Mutating a nanobody against a TauD/TfdA family dioxygenase

The target is a TauD/TfdA family dioxygenase from Verminephrobacter aporrectodeae.

Target sequence: MKMNLGNKIDIPVWQASEGISELRAAYRKHGLVMLRNIRSKLEFLNSLSEMGGVYHHPHAEASGLTHVQVVGSSSDHAHAADRNELGLTGMALTPHSDRSSMTLPPEFLAFWIESQSCIGGASTFVDGHRLIEEMSAHEPEAVQVLTRPKSVVFKSEEGLKESSVISLEGDEFLMRFRFDRMVYLSPDVAAVMPKFNALVRQLTMMINLTSGDGYLVNNHRWLHGRTHFAGARSAYRLLMKRPHLSPI

Starting nanobody, numbered sequentially rather than by an antibody scheme: QVQLVESGGGLVQPGGSLRLSCVASGFTFSDDIVAIMGWFRQAPGKEREGLSRIALNDGDRTSYSDSVKGRFTISRDNAKNTVYLQMNSLKPEDTAVYYCARSRFTLHTLDDVDYWGQGTQVTVSS

The two are predicted to dock like this:
Amino acid sequence: MKMNLGNKIDIPVWQASEGISELRAAYRKHGLVMLRNIRSKLEFLNSLSEMGGVYHHPHAEASGLTHVQVVGSSSDHAHAADRNELGLTGMALTPHSDRSSMTLPPEFLAFWIESQSCIGGASTFVDGHRLIEEMSAHEPEAVQVLTRPKSVVFKSEEGLKESSVISLEGDEFLMRFRFDRMVYLSPDVAAVMPKFNALVRQLTMMINLTSGDGYLVNNHRWLHGRTHFAGARSAYRLLMKRPHLSPI
Amino acid sequence: QVQLVESGGGLVQPGGSLRLSCVASGFTFSDDIVAIMGWFRQAPGKEREGLSRIALNDGDRTSYSDSVKGRFTISRDNAKNTVYLQMNSLKPEDTAVYYCARSRFTLHTLDDVDYWGQGTQVTVSS
């Protein structure tokens, strides 16, 4: 049995000097775009907010931006995990999707590094379409388990969502995933996690970003995360939803 | 190797009904959990527009454009590897070539479609 794990896709790059039509075209290719040469918080917000409506988060500013400003220290990591604040530390973030406890998670996640003087902190990405294709080819019964309704409970400070790892949410594929204390798995789902997590690790792409760079990612398709870092980093995250459109 | 073949078109009077069929080959509805089937149409001089879609895995989730909601119904039969479009209360504005389509993962725009059928003509005329 041959797994196609070594194939690379060319991730589009978008320069801040380009326009929204170019960003949408780049995004359409794979749902992941590398952003380059964004010079300010305002430029980030204005350029990326054209992709969709702001998806509010309890930790976000009024504009919708979440400031991620951290001086990485291993001694602070236990406290952040207990309060579900891990994304605001230098600790690694394992592959996940954002806002998995919500009725409809945001589709668009944009991230921009304002400045950094740190070691580590590579961004990580796992293509959920690739993940499901590989699992369907080699573990079709596991895929049936991953699609079973109400098989996983996703938690947050706002509540609980009973769902599945994989669903079609109306007219699109939707992956909800995290593998931590904020999720409860049914026994059947738990039994497939060793194979699922092994494939996640095999398909993980790592991308180093520098100051002024970032990414735009489809949060319904890609799992994403970050390696541990030490040092200073100031970054912003913007969550957005697809504009409300007529069906088809 | 995927093929979609529509049938059931023809001439019908306003207010009448037709049922279109689309037989799929090269994949099996029950085996592709991320497949989405859809119906589109194209009137002369107009752009192709989406009418309805059905996700094959998640309890037959369906959606409809505003122009056909309440009059058209999409359905499927896995044993026959076939998707249907039941069209009721037909109007002259429904005159078009009707296309079956498949996508995988999403179906929002024409660019999401990976396979099209050849089309079947529907004419609504007195």
């Amino acid at each position: 049995m041959k797994m196609n794990l070594g194939n690379k896709i060319d991730i589009p790059v978008w320069q801040a000097s380009e326009g929204i039509s170019e960003l949408r075209a780049a995004y359409r290719k794979h749902g992941l775009v590398m952003l380059r040469n964004i010079r300010s918080k305002l430029e980030f917000l204005n350029s990326l907010s054209e992709m969709g409506g702001v998806y509010h988060h309890p930790h976000a500013e009024a504009s919708g931006l979440t400031h991620v400003q951290v001086v990485g220290s291993s001694s602070d990591h236990a406290h952040a995990a207990d309060r579900n604040e891990l994304g605001l530390t230098g600790m690694a973030l394992t592959p996940h999707s954002d806002r998995s406890s919500m009725t409809l998670p945001p589709e668009f996640l944009a991230f921009w590094i304002e400045s950094q003087s740190c070691i580590g902190g590579a961004s990580t990405f796992v293509d959920g379409h690739r993940l499901i294709e590989e699992m369907s080819a080699h573990e079709p019964e596991a895929v049936q388990v991953l699609t079973r309704p109400k098989s996983v409970v996703f938690k947050s400070e706002e509540g609980l969502k009973e769902s599945s790892v994989i669903s079609l949410e109306g007219d699109e594929f939707l992956m909800r995933f995290r593998f931590d204390r904020m999720v409860y798995l049914s026994p059947d789902v738990a039994a497939v996690m060793p194979k699922f997590n092994a494939l996640v690790r095999q398909l993980t792409m790592m991308i180093n970003l520098t100051s002024g760079d970032g990414y735009l990612v489809n949060n319904h398709r890609w799992l994403h995360g970050r390696t541990h870092f030490a040092g200073a980093r100031s970054a912003y995250r913007l969550l957005m939803k697809r504009p409300h459109l007529s069906p088809i | 190797q995927v093929q979609l073949v529509e049938s059931g078109g023809g001439l019908v009077q306003p207010g009448g009904s037709l049922r279109l069929s689309c037989v799929a080959s090269g994949f099996t509805f029950s085996d592709d959990i991320v497949a989405i089937m859809g119906w589109f149409r194209q009137a002369p001089g107009k752009e192709r527009e989406g009418l309805s879609r059905i996700a094959l895995n998640d309890g037959d989730r369906t959606s409809y454009s505003d122009s056909v909601k309440g009059r058209f119904t999409i359905s499927r039969d896995n044993a026959k590897n076939t998707v249907y479009l039941q069209m009721n209360s037909l109007k002259p504005e429904d005159t078009a070539v009707y296309y079956c389509a498949r996508s995988r993962f999403t179906l929002h725009t024409l660019d999401d479609v990976d396979y099209w059928g050849q089309g079947t003509q529907v004419t609504v005329s007195s």

All structures and binding effects here are computed rather than measured, and may be mistaken.

1. What does I36V, in CDR1, do to affinity for the target? Result: It lowers predicted affinity. Valine is one carbon smaller than isoleucine, but neither nanobody can be placed reliably on the target, so no contact explains the drop. The starting design remains the incumbent.

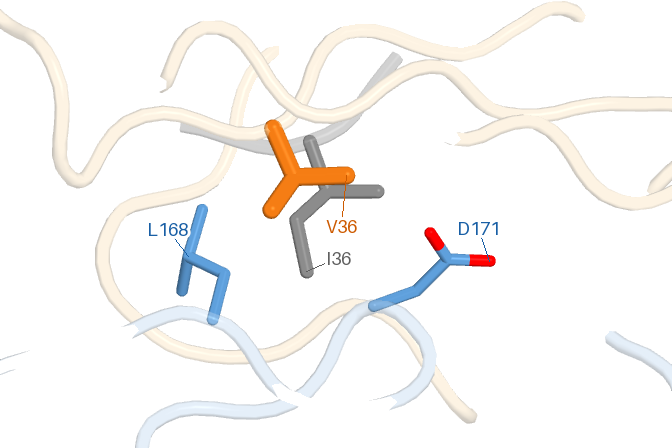
I36V with target Leu168 and Asp171, showing the old side chain in gray, the new in orange and target residues in blue. In every panel, a dashed line is a polar contact in that particular model; the text goes by what most predictions agree on, which may be fewer bonds.

2. Would I36R+L107Y+H108N count as affinity maturation? Result: No, predicted affinity erodes. CDR1 gains a charge, while CDR3 gains a phenol ring and an amide. The binding position stays uncertain, and no single mutation can be blamed.

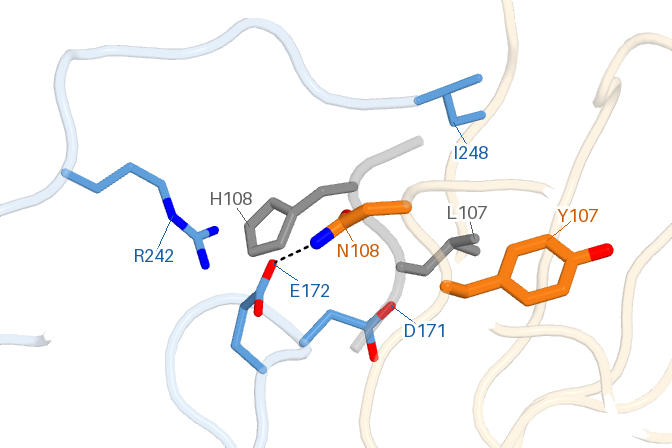
L107Y+H108N with target Asp171, Glu172, Arg242 and Ile248.

3. Would the nanobody bind better or worse after R61Y+F105Y? Result: Worse, by prediction. CDR2 loses a positive charge and a CDR3 ring acquires a hydroxyl, but there is no dependable interface to interpret.

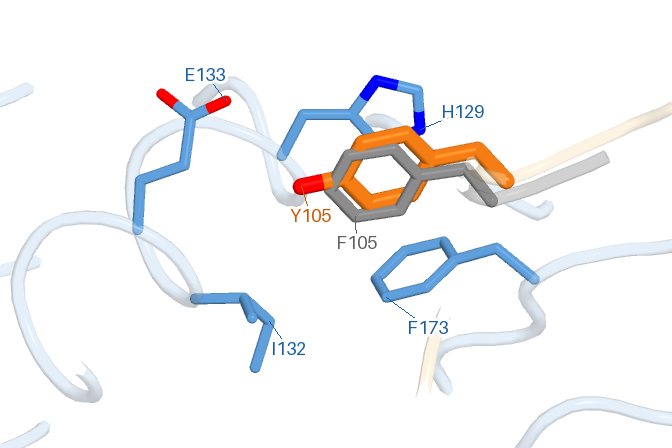
F105Y with target His129, Ile132, Glu133 and Phe173.

4. Does R61N+R104Y make the binder stickier? Result: No, it is modelled as less sticky. Arginines in CDR2 and CDR3 become neutral residues. Without a settled pose, it is unclear whether charge is the reason.

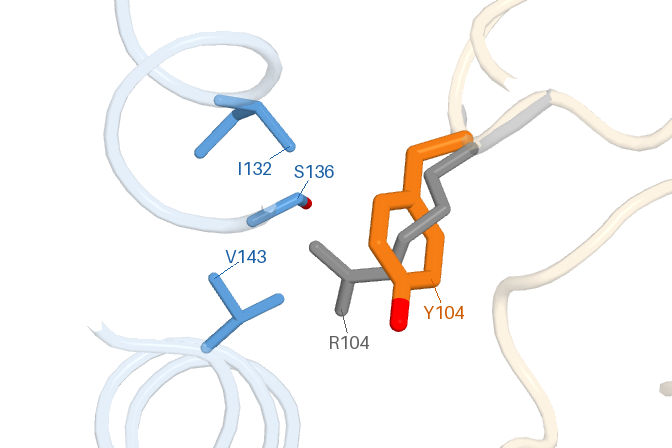
R104Y with target Ile132, Ser136 and Val143, the old binder overlaid on the new pose.

5. What happens to affinity with R104K+T106R+L107N? Result: It is predicted to fall. CDR3 becomes more positive and less hydrophobic, and its placement remains too doubtful to supply an explanation. The start is still the incumbent.

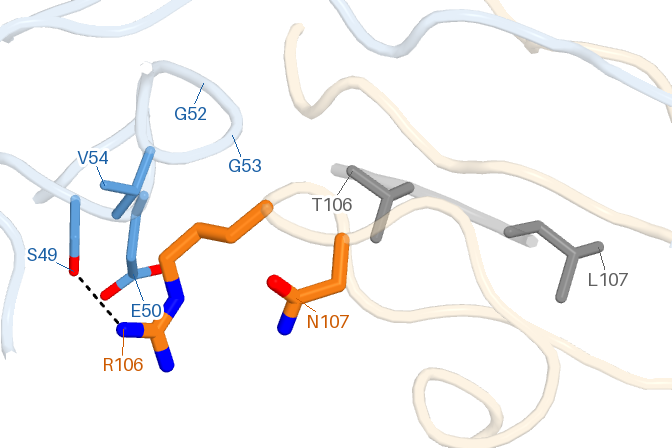
T106R+L107N with target Ser49, Glu50 and Val54, the old binder overlaid on the new pose.

6. Is A55M+F105T an affinity-maturing change? Result: No, computed affinity declines. A CDR2 side chain lengthens and CDR3 loses an aromatic ring, again with no trustworthy contacts to compare.

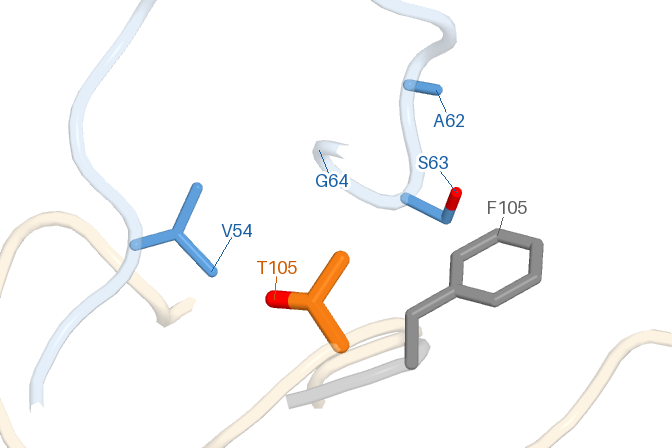
F105T with target Val54, Ala62 and Ser63, the old binder overlaid on the new pose.

7. Is binding better or worse after D60G+R61L+H108R? Result: Better, as modelled, and this variant becomes the incumbent. A credible pose now appears. In CDR3, Arg108 forms salt bridges with target Glu107 and Glu172, and lies against target Arg242 despite their like charges. In CDR2, Leu61 grazes target Leu168 and Gly170, while Gly60 makes no lasting contact. A long cation reaching two carboxylates plausibly helps, though this variant cannot separate the three mutations.

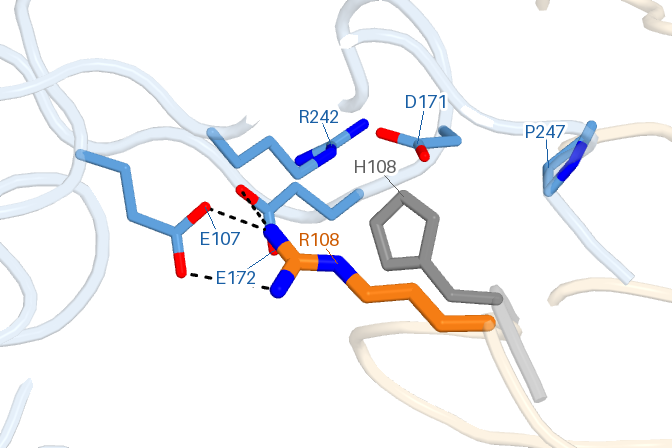
H108R with target Glu107, Glu172 and Arg242.

8. Does I33N+F105N+L107R make the nanobody stickier? Result: No, it is predicted to be far less sticky. In the incumbent, CDR1's Ile33 rests on target Val143 and Thr147. CDR3's Phe105 lies against target His129, Glu133 and Phe173, sharing a backbone hydrogen bond with the last, while binder Leu107 only brushes target Asp171 and Ile248. The variant has no reliable pose, perhaps because small polar asparagines cannot replace the hydrophobic packing.

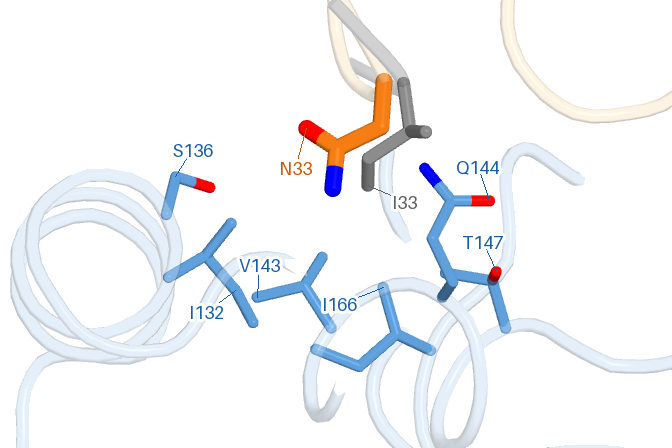
I33N with target Ile132, Val143 and Thr147, the variant overlaid on the earlier pose.

9. What does V34F do to affinity? Result: It raises predicted affinity greatly and is carried forward. In CDR1, Val34 touches only target Phe173, whereas Phe34 also reaches target Ile132, Ile166 and Leu168. The larger ring probably fills this hydrophobic patch more completely. The pose also shifts: binder Arg53 gains a salt bridge and Thr106 a hydrogen bond to target Glu172, and binder Ala55 meets target Asp171. Binder Ile33 leaves target Val143, and binder Arg104 loses its salt bridge to target Glu133.

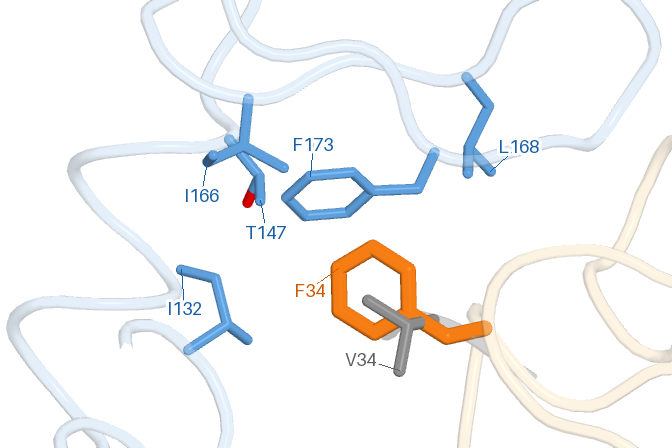
V34F with target Ile132, Ile166, Leu168 and Phe173.

10. Would F34Y+R53Y+L61Y mature affinity? Result: No, predicted affinity erodes sharply. The pose becomes uncertain. Binder Tyr34 would bring a hydroxyl into the hydrophobic patch, and in CDR2, Tyr53 cannot reproduce the arginine's salt bridge to target Glu172. Binder Tyr61 adds bulk where leucine sits against target Asp171. Any of these could contribute.

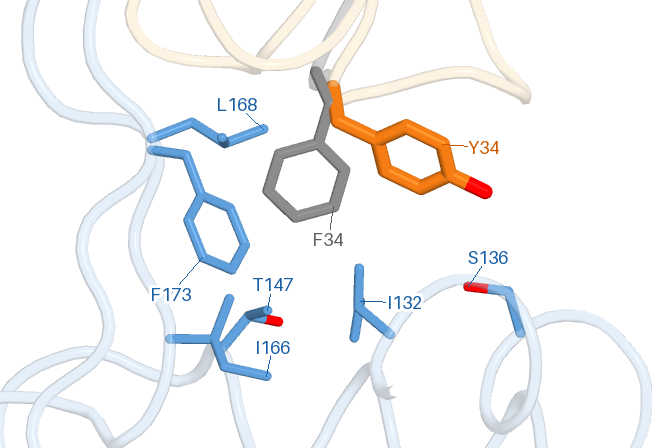
F34Y with target Ile132, Ile166, Leu168 and Phe173.

11. Would the nanobody bind better or worse with R53A+F105P? Result: Far worse, according to the prediction. No convincing pose survives. Alanine lacks the reach and charge with which binder Arg53 engages target Gly170, Glu172 and Ile248. Proline removes both the ring and the backbone NH of binder Phe105, so it may disrupt packing as well as backbone pairing with target Phe173.

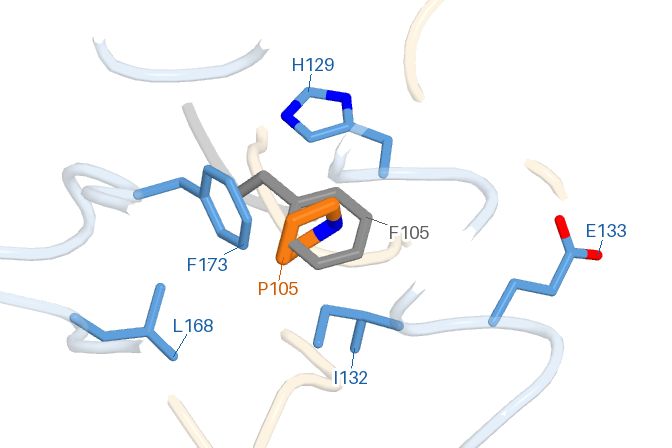
F105P with target His129, Ile132, Glu133 and Phe173.

12. Does N57K+L61R make the binder stickier? Result: Yes, it is predicted to be stickier and becomes the incumbent. In CDR2, Asn57 hydrogen-bonds to target Asp171; Lys57 forms a salt bridge there instead and still rests on target Leu168. Binder Arg61, the starting residue restored, keeps the leucine's backbone hydrogen bond to that aspartate and adds a salt bridge. Positive charge around the carboxylate likely helps, although neither mutation is tested alone. Binder Ile33 also gains target Leu168, while binder Leu107 leaves target Ile248.

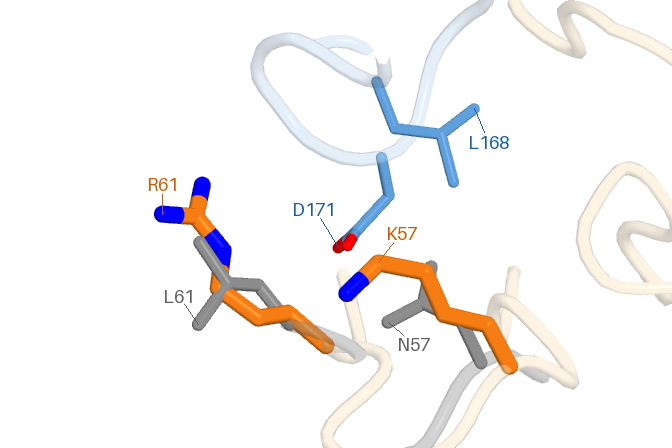
N57K+L61R with target Leu168 and Asp171.

13. How does F34L+R61S+D111E affect affinity? Result: It lowers computed affinity steeply. Binder Leu34 keeps target Ile166 and Leu168 but misses Ile132 and Phe173. Binder Ser61 hydrogen-bonds to target Asp171 without a salt bridge. In CDR3, Asp111 pairs with target Arg28 and Lys29, yet the longer Glu111 holds neither, suggesting that geometry matters alongside charge. A regained salt bridge from binder Arg108 to target Glu107 apparently cannot offset the combined losses.

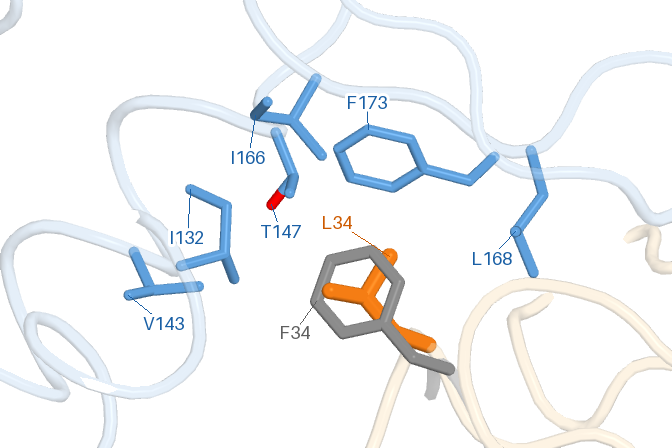
F34L with target Ile132, Ile166, Leu168 and Phe173.

14. Does R108N qualify as affinity maturation? Result: No, predicted affinity erodes severely. Binder Arg108 lies against target Glu172, Arg242 and Pro247 and salt-bridges the glutamate; the short, neutral asparagine only skims all three. Binder Arg53 also loses its hydrogen bond to the target's Gly170 backbone. This lone mutation suggests that arginine's reach and charge outweigh any repulsion from target Arg242.

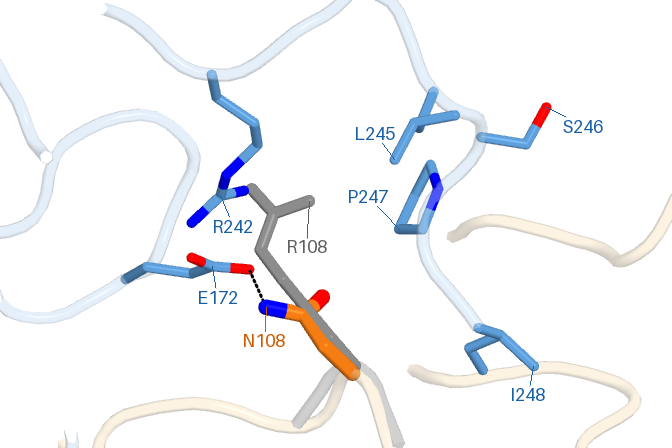
R108N with target Glu172, Arg242 and Pro247.

15. Is binding better or worse with R61S+S103G+D111E? Result: Far worse, as computed. Binder Ser61 touches target Gly170 and hydrogen-bonds to the Asp171 backbone, but gives up the salt bridge, although binder Arg53 gains one to that aspartate. Binder Glu111 scarcely reaches target Arg28 and loses both of its predecessor's salt bridges. CDR3 position 103 has no persistent contact before or after. As in variant 13, lost charge pairs are a plausible cause, with each mutation's share unknown.

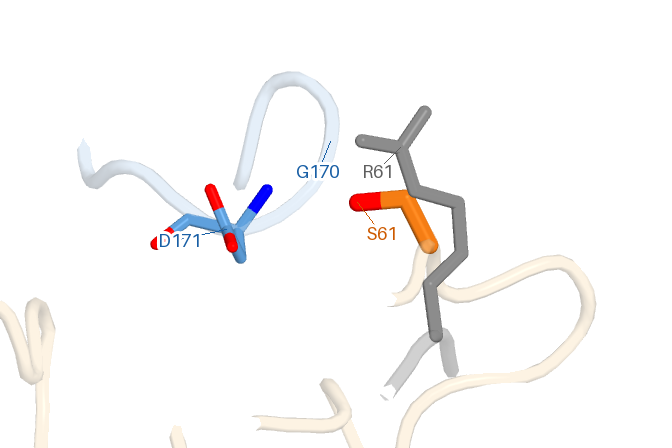
R61S with target Gly170 and Asp171.

16. Is the binder stickier with R104G? Result: No, it is expected to be much less sticky. Binder Arg104 only grazes target Glu133 and Ser136, and glycine makes no stable contact, so direct contacts poorly explain so large a drop. Arginine may instead help shape CDR3. Contacts do change elsewhere: binder Arg108 leaves target Pro247 and gains target Glu107, and binder Ile33 leaves target Leu168.

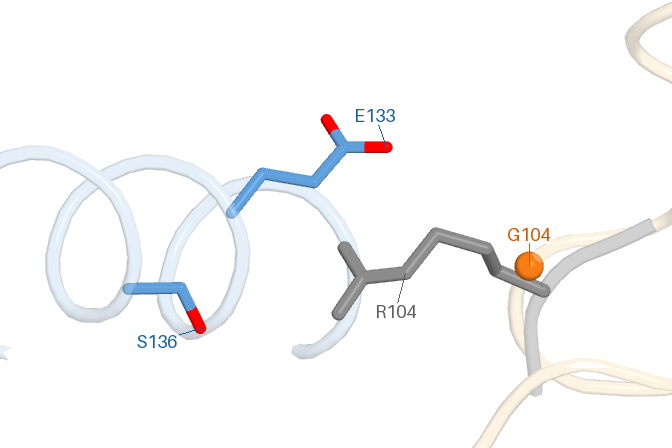
R104G with target Glu133 and Ser136.

17. What does F34N+R61M+R108G do to affinity? Result: It lowers predicted affinity greatly, and the incumbent stands. The variant removes the ring on the target's hydrophobic patch and the arginines at 61 and 108 that pair with target Asp171 and Glu172. Together, these losses probably explain why it can no longer be placed reliably.

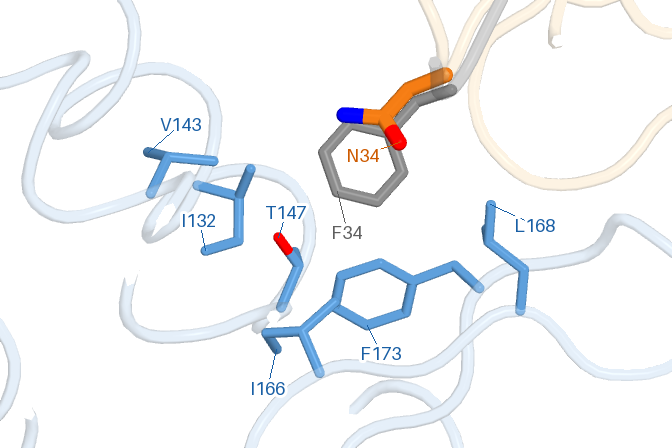
F34N with target Ile132, Ile166, Leu168 and Phe173, the variant overlaid on the earlier pose.

The best design is variant 12, which differs from the start by V34F+N57K+D60G+H108R. It has a confidently modelled interface and is predicted to bind far better than the start.

Final sequence: QVQLVESGGGLVQPGGSLRLSCVASGFTFSDDIFAIMGWFRQAPGKEREGLSRIALKDGGRTSYSDSVKGRFTISRDNAKNTVYLQMNSLKPEDTAVYYCARSRFTLRTLDDVDYWGQGTQVTVSS

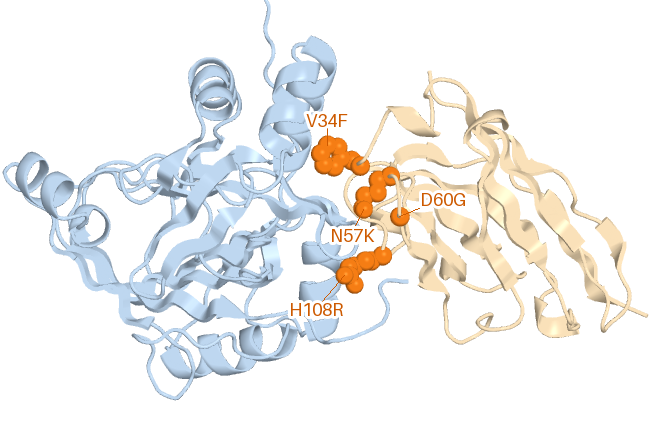
The final complex, with the target pale blue, the binder pale orange and side chains that differ from the start as orange spheres.

The predictions favor a binder that covers the target's hydrophobic patch and matches the charges around it. Phenylalanine at binder position 34 spans target Ile132, Ile166, Leu168 and Phe173, with binder Ile33 alongside. Binder Phe105 adds a second ring and pairs its backbone with target Phe173. Long positive side chains suit the target's acidic pair: binder Lys57 and Arg61 for Asp171, and binder Arg53 and Arg108 for Glu172. Binder Thr106 hydrogen-bonds to that glutamate, and the binder's short Asp111 meets target Arg28 and Lys29.

Single mutations give the clearest support for binder Phe34, Arg108 and Arg104, the last despite its faint contact. Combined mutations argue, less specifically, against smaller or more polar residues at 33, 34 and 105, proline at 105, neutral residues at 53 and 61 in this pose, and glutamate at 111.